# A nanobody against a RelE/ParE family toxin

The target is a type II toxin-antitoxin system RelE/ParE family toxin from *Ligilactobacillus agilis*, possibly a single domain of it.

Target sequence: MKITAQADKDIRNIYEYIAYDLQSPKNASNQLERIEKCIMSLDHLPKRYRFYDREPWKTRGLRIVPIDNYCVFYFVDDDNLTVSIIRVMYSGRDIIAQLSQQNSSLR

Starting nanobody, numbered sequentially along the chain: QVQLVESGGGLVQAGGSLRLSCAASGITFSGNILAWYRQDPGKQRALVARIYSLLYKDYDDSVKGRFTISRDNAKNTVHLQMNSLKPEDTAVYYCNAEDLDTGEDYWGQGTQVTVSS

Predicted complex (target, then binder):
């Protein structure tokens, strides 16, 4: 299992938004726990979820798994038997814009 | 009634490793923020590592790549794996827990880590 720098930033931003902007730190902790359980479950049968249906990501093999109001985006590397988590986003976001911006969470 | 108890400190040669542990009673670590701090004589406690969740952790720059914070929710413990120890890592190390329901911070009594050259 590999977590990209962008996916790490996404996870941090989700926590900080719920905990601080919404003033709900316990809810932030609970939401992260569910997202992280979903992510860790991808070590088992990682191809059970569909491809993301937009190009160029579909042809590149990007997969999507929904969890609550969030989506986890990941690749399966068959050669190394590993999963790479690329992004974790609120499902109401402009996903195309976010996937096209490699460094958007660094700001 | 909350009690945090550190263990695993001691004397080690430079380049060696130690594993600090903190066990809690009166507070559940799951769903709360846990941290390790250090204190040098005459200085304020300084953050070494903090864990928010399984994948969300922060480290002081001086320990990145050498120290790893982790927790075991089943045992209600938090750990600090300290690798590639240096003499400047010598300090008293404190376990900290922030209760997200009450906003209260809890502290252990500290454990001495001494790294000899």

All structures and binding effects described here are computed predictions, not experimental measurements.

## Binder contacts at target Tyr15, Arg12 and Lys26

Carrying Ile33→Tyr, the binder is predicted to be far weaker than the starting sequence, which remains the working design. Ile33, in the CDR1 loop, only grazes target Tyr15, and the variant finds no reliable binding position. A light contact need not mean spare room, and the aromatic ring may be too large here.

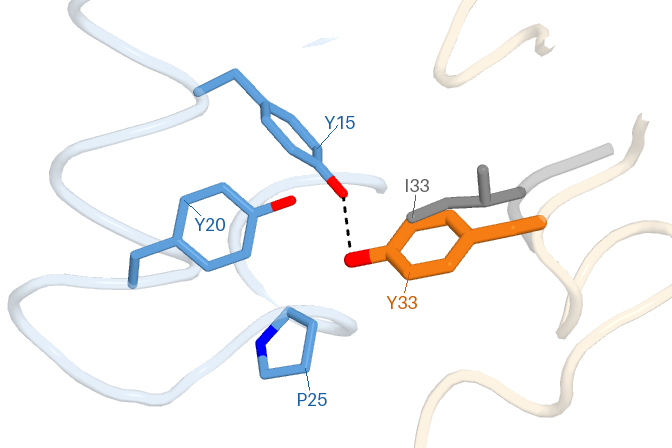
Ile33→Tyr near target Tyr15, Tyr20 and Pro25, with the old side chain gray, the new one orange and target residues blue. Only one of the repeated predictions is pictured each time, with dashes for its possible hydrogen bonds; only those that persist from model to model count as bonds in the text.

It seems from the model that Tyr52→Phe, Asp58→Lys and Asp101→Trp, placed together in the working design, are highly unfavorable to binding. Originally, Tyr52 in CDR2 rests against target Tyr15, while Asp58 in CDR2 and Asp101 in CDR3 form salt bridges with target Arg12 and Lys26, respectively. The variant has no dependable placement. Removing both negative charges and setting a lysine near an arginine could explain this, but no mutation can be singled out.

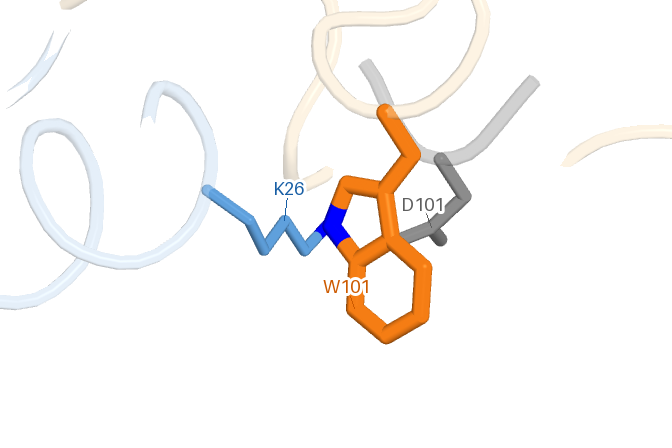
Asp101→Trp near target Lys26, overlaid on the earlier design's pose.

## CDR2 around target Glu36

There is reason to expect that Leu55→Val makes binding weaker. Leu55 lies against target Ile11, Glu36 and Ile39, and its backbone hydrogen-bonds to Glu36. With valine, the arrangement of the complex is uncertain. Valine is still hydrophobic, but it is shorter and branches nearer the backbone, so it may not reach the same surface.

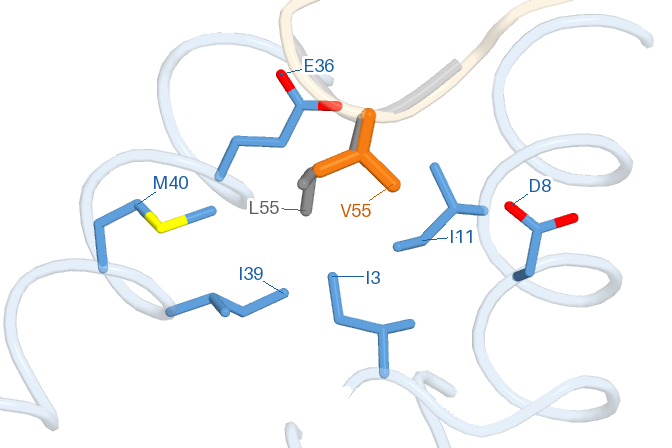
Leu55→Val among target Ile11, Glu36, Ile39 and Met40.

With Ser53→Leu, Asp58→Lys and Leu100→Ile, the binder appears in the prediction to bind far less tightly. Ser53 contacts target Leu32 and hydrogen-bonds to Glu36, while Leu100 in CDR3 leans on target Pro25. No convincing complex emerges for the variant. It gives up both the serine hydroxyl and the charge that pairs with target Arg12, though the share of each mutation is unknown.

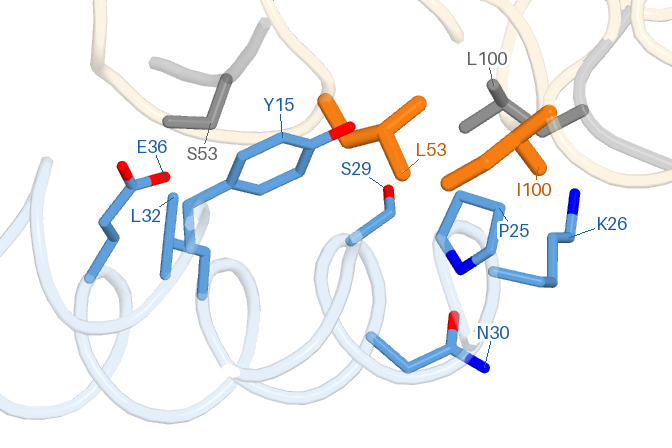
Ser53→Leu and Leu100→Ile near target Pro25, Leu32 and Glu36, overlaid on the earlier design's pose.

It would seem that Ser53→Tyr alone leaves predicted affinity much lower, with no well-defined binding mode. Tyrosine retains a hydroxyl, but carries it at the far end of a rigid ring. The fit against target Leu32 and Glu36 probably depends on serine's small size.

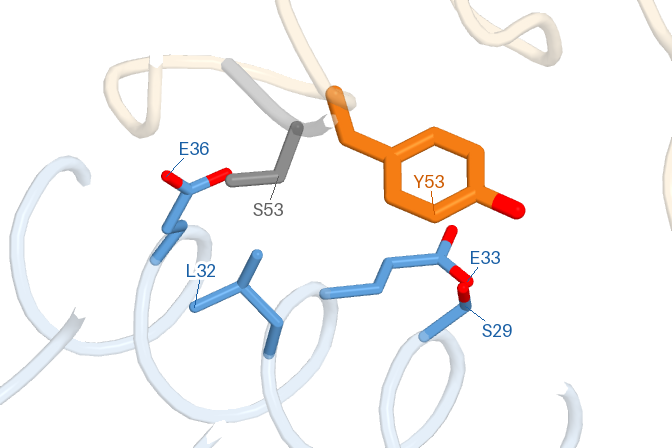
Ser53→Tyr beside target Ser29, Leu32, Glu33 and Glu36.

## The CDR2 face spanning target Arg12 to Glu36

Computed assessment places Tyr56→Glu far below the working design. Tyr56 nestles against target Arg12, Tyr15 and Leu32 and hydrogen-bonds to Glu16, whereas the variant cannot be placed with confidence. Glutamate could in principle pair with Arg12, but it lacks the broad ring and may be repelled by Glu16.

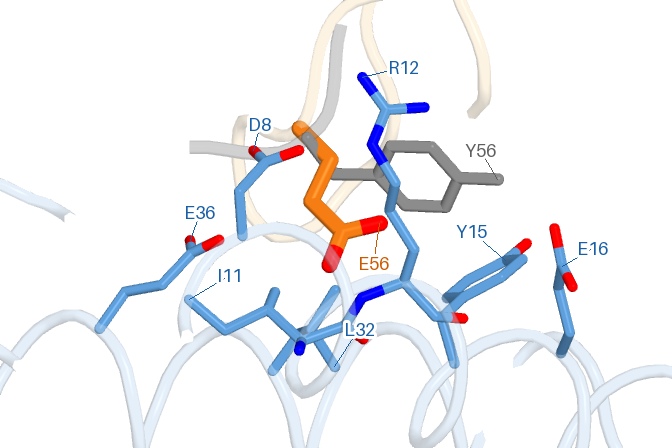
Tyr56→Glu near target Arg12, Tyr15, Glu16 and Leu32, overlaid on the earlier design's pose.

Carrying Tyr56→Asn, the binder is expected to be much weaker, and its position on the target is unresolved. Asparagine is neutral, so charge repulsion cannot be the whole explanation at this position. Its short amide probably supplies neither tyrosine's packing surface nor its reach toward target Glu16.

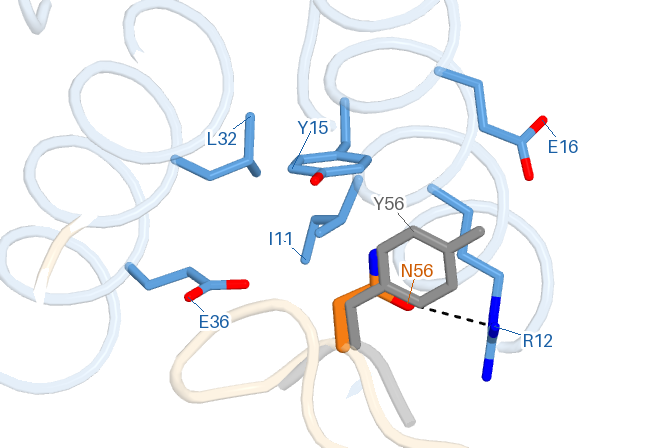
Tyr56→Asn near target Arg12, Tyr15, Glu16 and Leu32.

Leu55→Asn, introduced into the working design, seems strongly unfavorable to predicted binding and yields no trustworthy complex. Asparagine is roughly leucine's shape, but presents a polar amide to the nonpolar target residues Ile11 and Ile39. Together with the milder loss for valine, this suggests that both hydrophobicity and length matter.

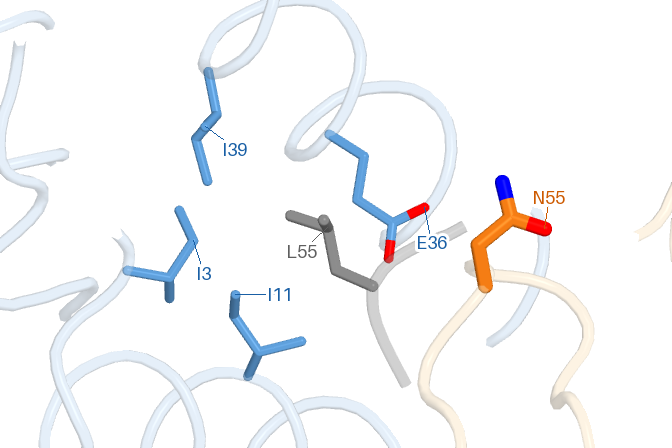
Leu55→Asn near target Ile11, Glu36 and Ile39, overlaid on the earlier design's pose.

There is reason to expect that combining Asn32→Gln, Leu55→Asn and Tyr56→Asp makes binding far weaker. Binder Asn32, in CDR1, only brushes target Lys26 and Ser29, while the other replaced residues pack extensively. The variant lacks a credible docking geometry. Leu55→Asn is already very costly alone, so this trial says little about glutamine.

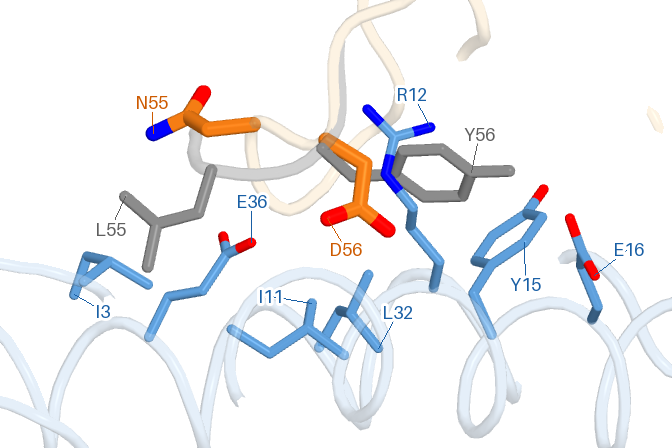
Tyr56→Asp and Leu55→Asn near target Ile11, Arg12, Tyr15 and Glu36, overlaid on the earlier design's pose.

With Tyr56→His, the modelled binder appears to hold the target less tightly. Its placement is uncertain too, although the loss is smaller than with glutamate or asparagine. A flat aromatic ring may preserve some packing against target Arg12 and Tyr15, even if histidine is too short to replace tyrosine fully.

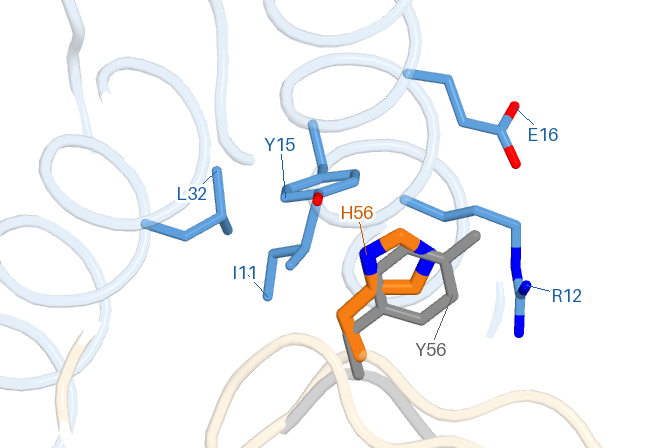
Tyr56→His near target Arg12, Tyr15, Glu16 and Leu32.

Ser53→Lys would seem to leave computed affinity far lower. A positive charge looks suited to target Glu36, serine's hydrogen-bond partner, yet no settled complex results. Every larger residue tried here occurs in a much weaker prediction, which suggests that space matters more than charge complementarity.

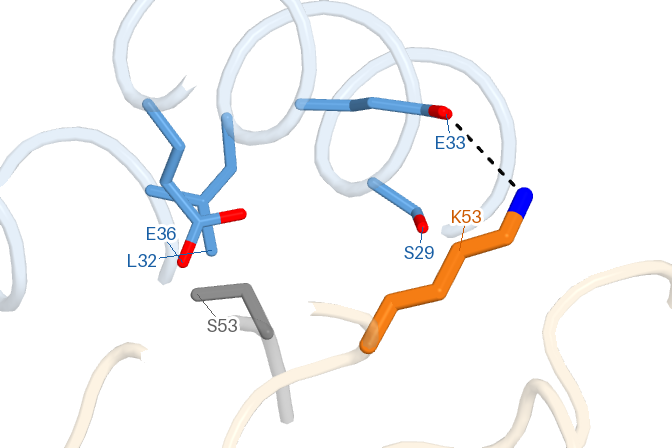
Ser53→Lys beside target Ser29, Leu32, Glu33 and Glu36.

## CDR2 beside target Tyr15

The prediction for Tyr52→Arg places it above the working design, and the mutation is carried forward. Arginine keeps the packing against target Tyr15 and adds a hydrogen bond to target Tyr20. Its long side chain ends in a flat, hydrogen-donating group, which plausibly lets it serve both tyrosines. The gain comes despite the loss of a backbone hydrogen bond from binder Gly31 to target Lys26.

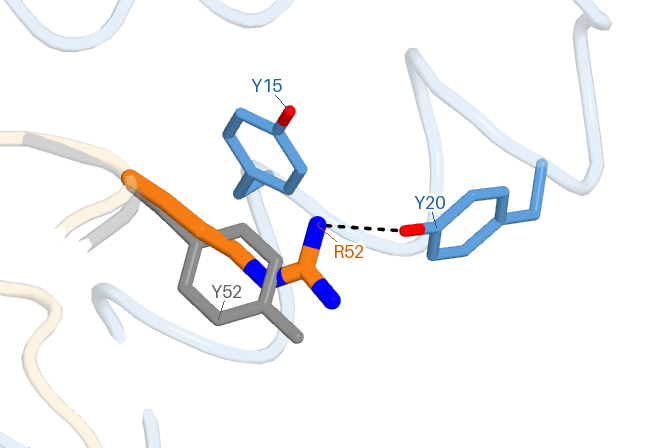
Tyr52→Arg beside target Tyr15 and Tyr20.

Carrying Tyr56→Asp, the binder is predicted to be far weaker than the Arg52 working design, with no clear bound orientation. This trial separates aspartate from its earlier companion mutations. Like glutamate, it removes the ring that covers target Arg12, Tyr15 and Leu32 and puts a negative charge near Glu16, probably with similar consequences.

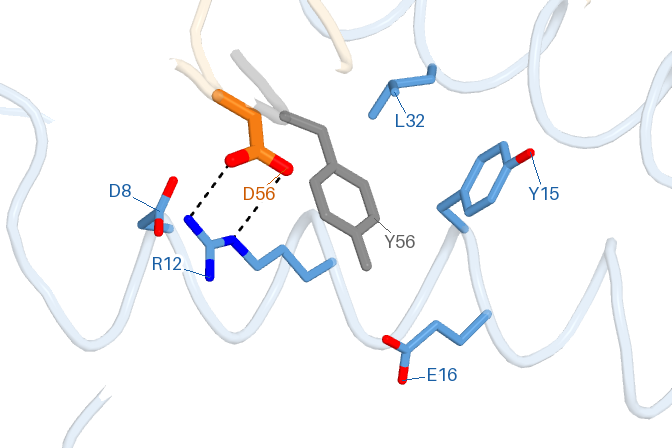
Tyr56→Asp near target Arg12, Tyr15, Glu16 and Leu32.

## CDR1 and CDR3 near target Lys26

It seems that Asn32→Leu, placed in the working design, is favorable to predicted binding, and it is retained. Asn32 by now has no steady target contact, and leucine only skims target Lys26. Elsewhere, binder Leu100 gains packing against target Tyr20, and Asp101 against Pro25. Binder Leu54 loses its contact with target Met40, as does Tyr56 with target Leu32. Leucine's own contact hardly explains the improvement, which may come from a shift in how the loops sit.

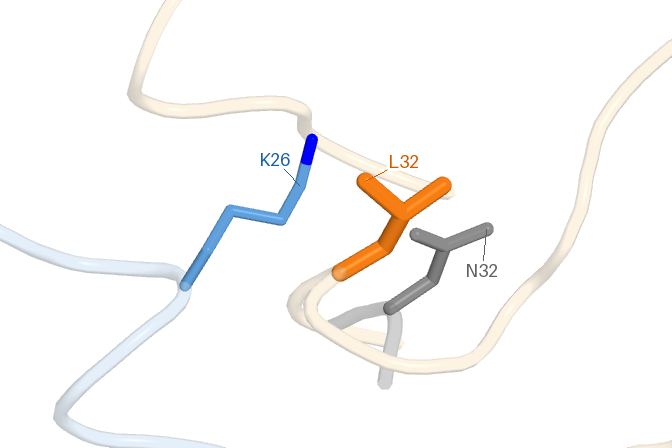
Asn32→Leu near target Lys26.

There is reason to expect that Gly31→His makes binding much weaker, and the working design keeps glycine. Gly31, in CDR1, hydrogen-bonds through its backbone to target Ser29, while the variant has no secure placement. The surrounding residues, as they stand, may not accommodate an added ring.

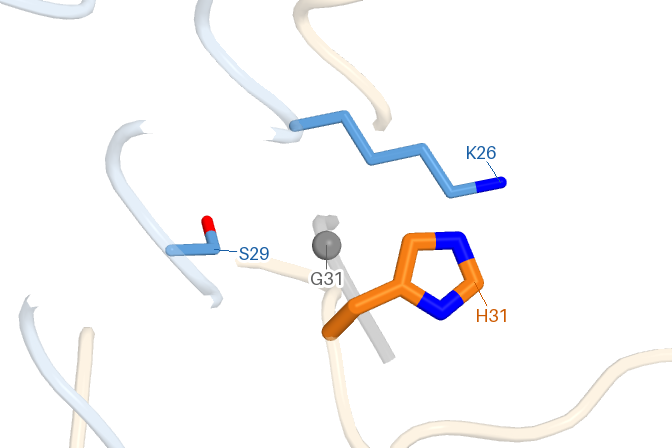
Gly31→His near target Lys26 and Ser29.

With Gly31→His, Ile33→Val and Leu100→Glu together, the binder appears in the model to bind more tightly, and all are adopted. His31 replaces glycine's backbone bond with packing against target Lys26 and Ser29 and hydrogen bonds to Ser29 and Asn30. Val33 still grazes target Tyr15 but drops isoleucine's faint contact with Tyr20. Glu100 keeps leucine's packing against target Tyr20 and Pro25 and adds hydrogen bonds to Tyr15 and Tyr20. Binder Leu54 regains target Met40, and Leu55 recovers packing against Ile11.

Since histidine alone is strongly unfavorable, its effect evidently depends on one or both companions. The smaller valine may make room, or glutamate may anchor a slightly different fit, but the trial cannot distinguish these possibilities.

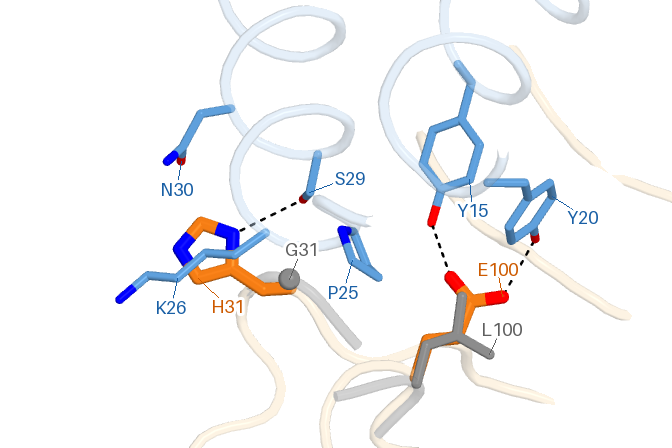
Leu100→Glu and Gly31→His near target Tyr15, Tyr20, Pro25, Lys26, Ser29 and Asn30.

## The interface as a whole

The best design overall carries Gly31→His, Asn32→Leu, Ile33→Val, Tyr52→Arg and Leu100→Glu. It is predicted to bind far better than the starting nanobody, with a confidently modelled interface.

Final sequence: QVQLVESGGGLVQAGGSLRLSCAASGITFSHLVLAWYRQDPGKQRALVARIRSLLYKDYDDSVKGRFTISRDNAKNTVHLQMNSLKPEDTAVYYCNAEDEDTGEDYWGQGTQVTVSS

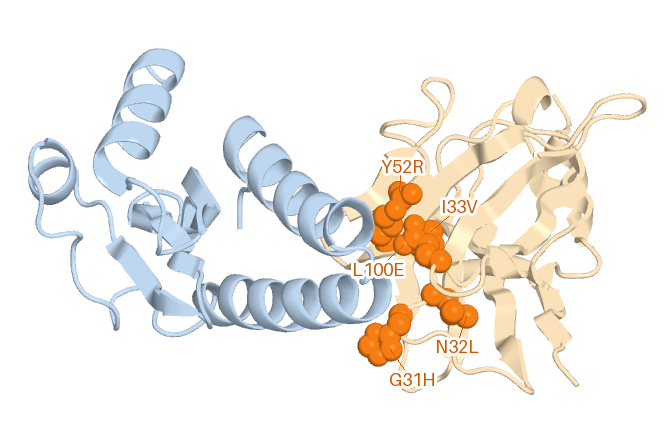
The final complex, with the target pale blue, the binder pale orange and side chains that differ from the start shown as orange spheres.

The predictions favor a CDR2 core fitted closely to the target's helices. Binder position 53 suits a small hydrogen-bonding serine beside target Glu36. Position 55 suits a full-length hydrophobic leucine against target Ile11 and Ile39, and position 56 a tyrosine that covers Arg12 and Tyr15 while reaching Glu16. The backbones of binder Leu54 and Leu55 bond to target Glu36, and the backbone of Lys57 to Arg12. Binder Asp58 also pairs with Arg12, although its importance is never tested alone.

Around this core, the predictions favor Arg52 and a leucine at binder position 32, along with His31, Val33 and Glu100 as a set. Arg52 and Glu100 combine packing with hydrogen bonding at target Tyr15 and Tyr20, and His31 does so across Lys26, Ser29 and Asn30. They disfavor bulk at binder position 53, tyrosine at 33, shorter or polar residues at 55, replacements for the tyrosine at 56, and His31 without its accompanying mutations.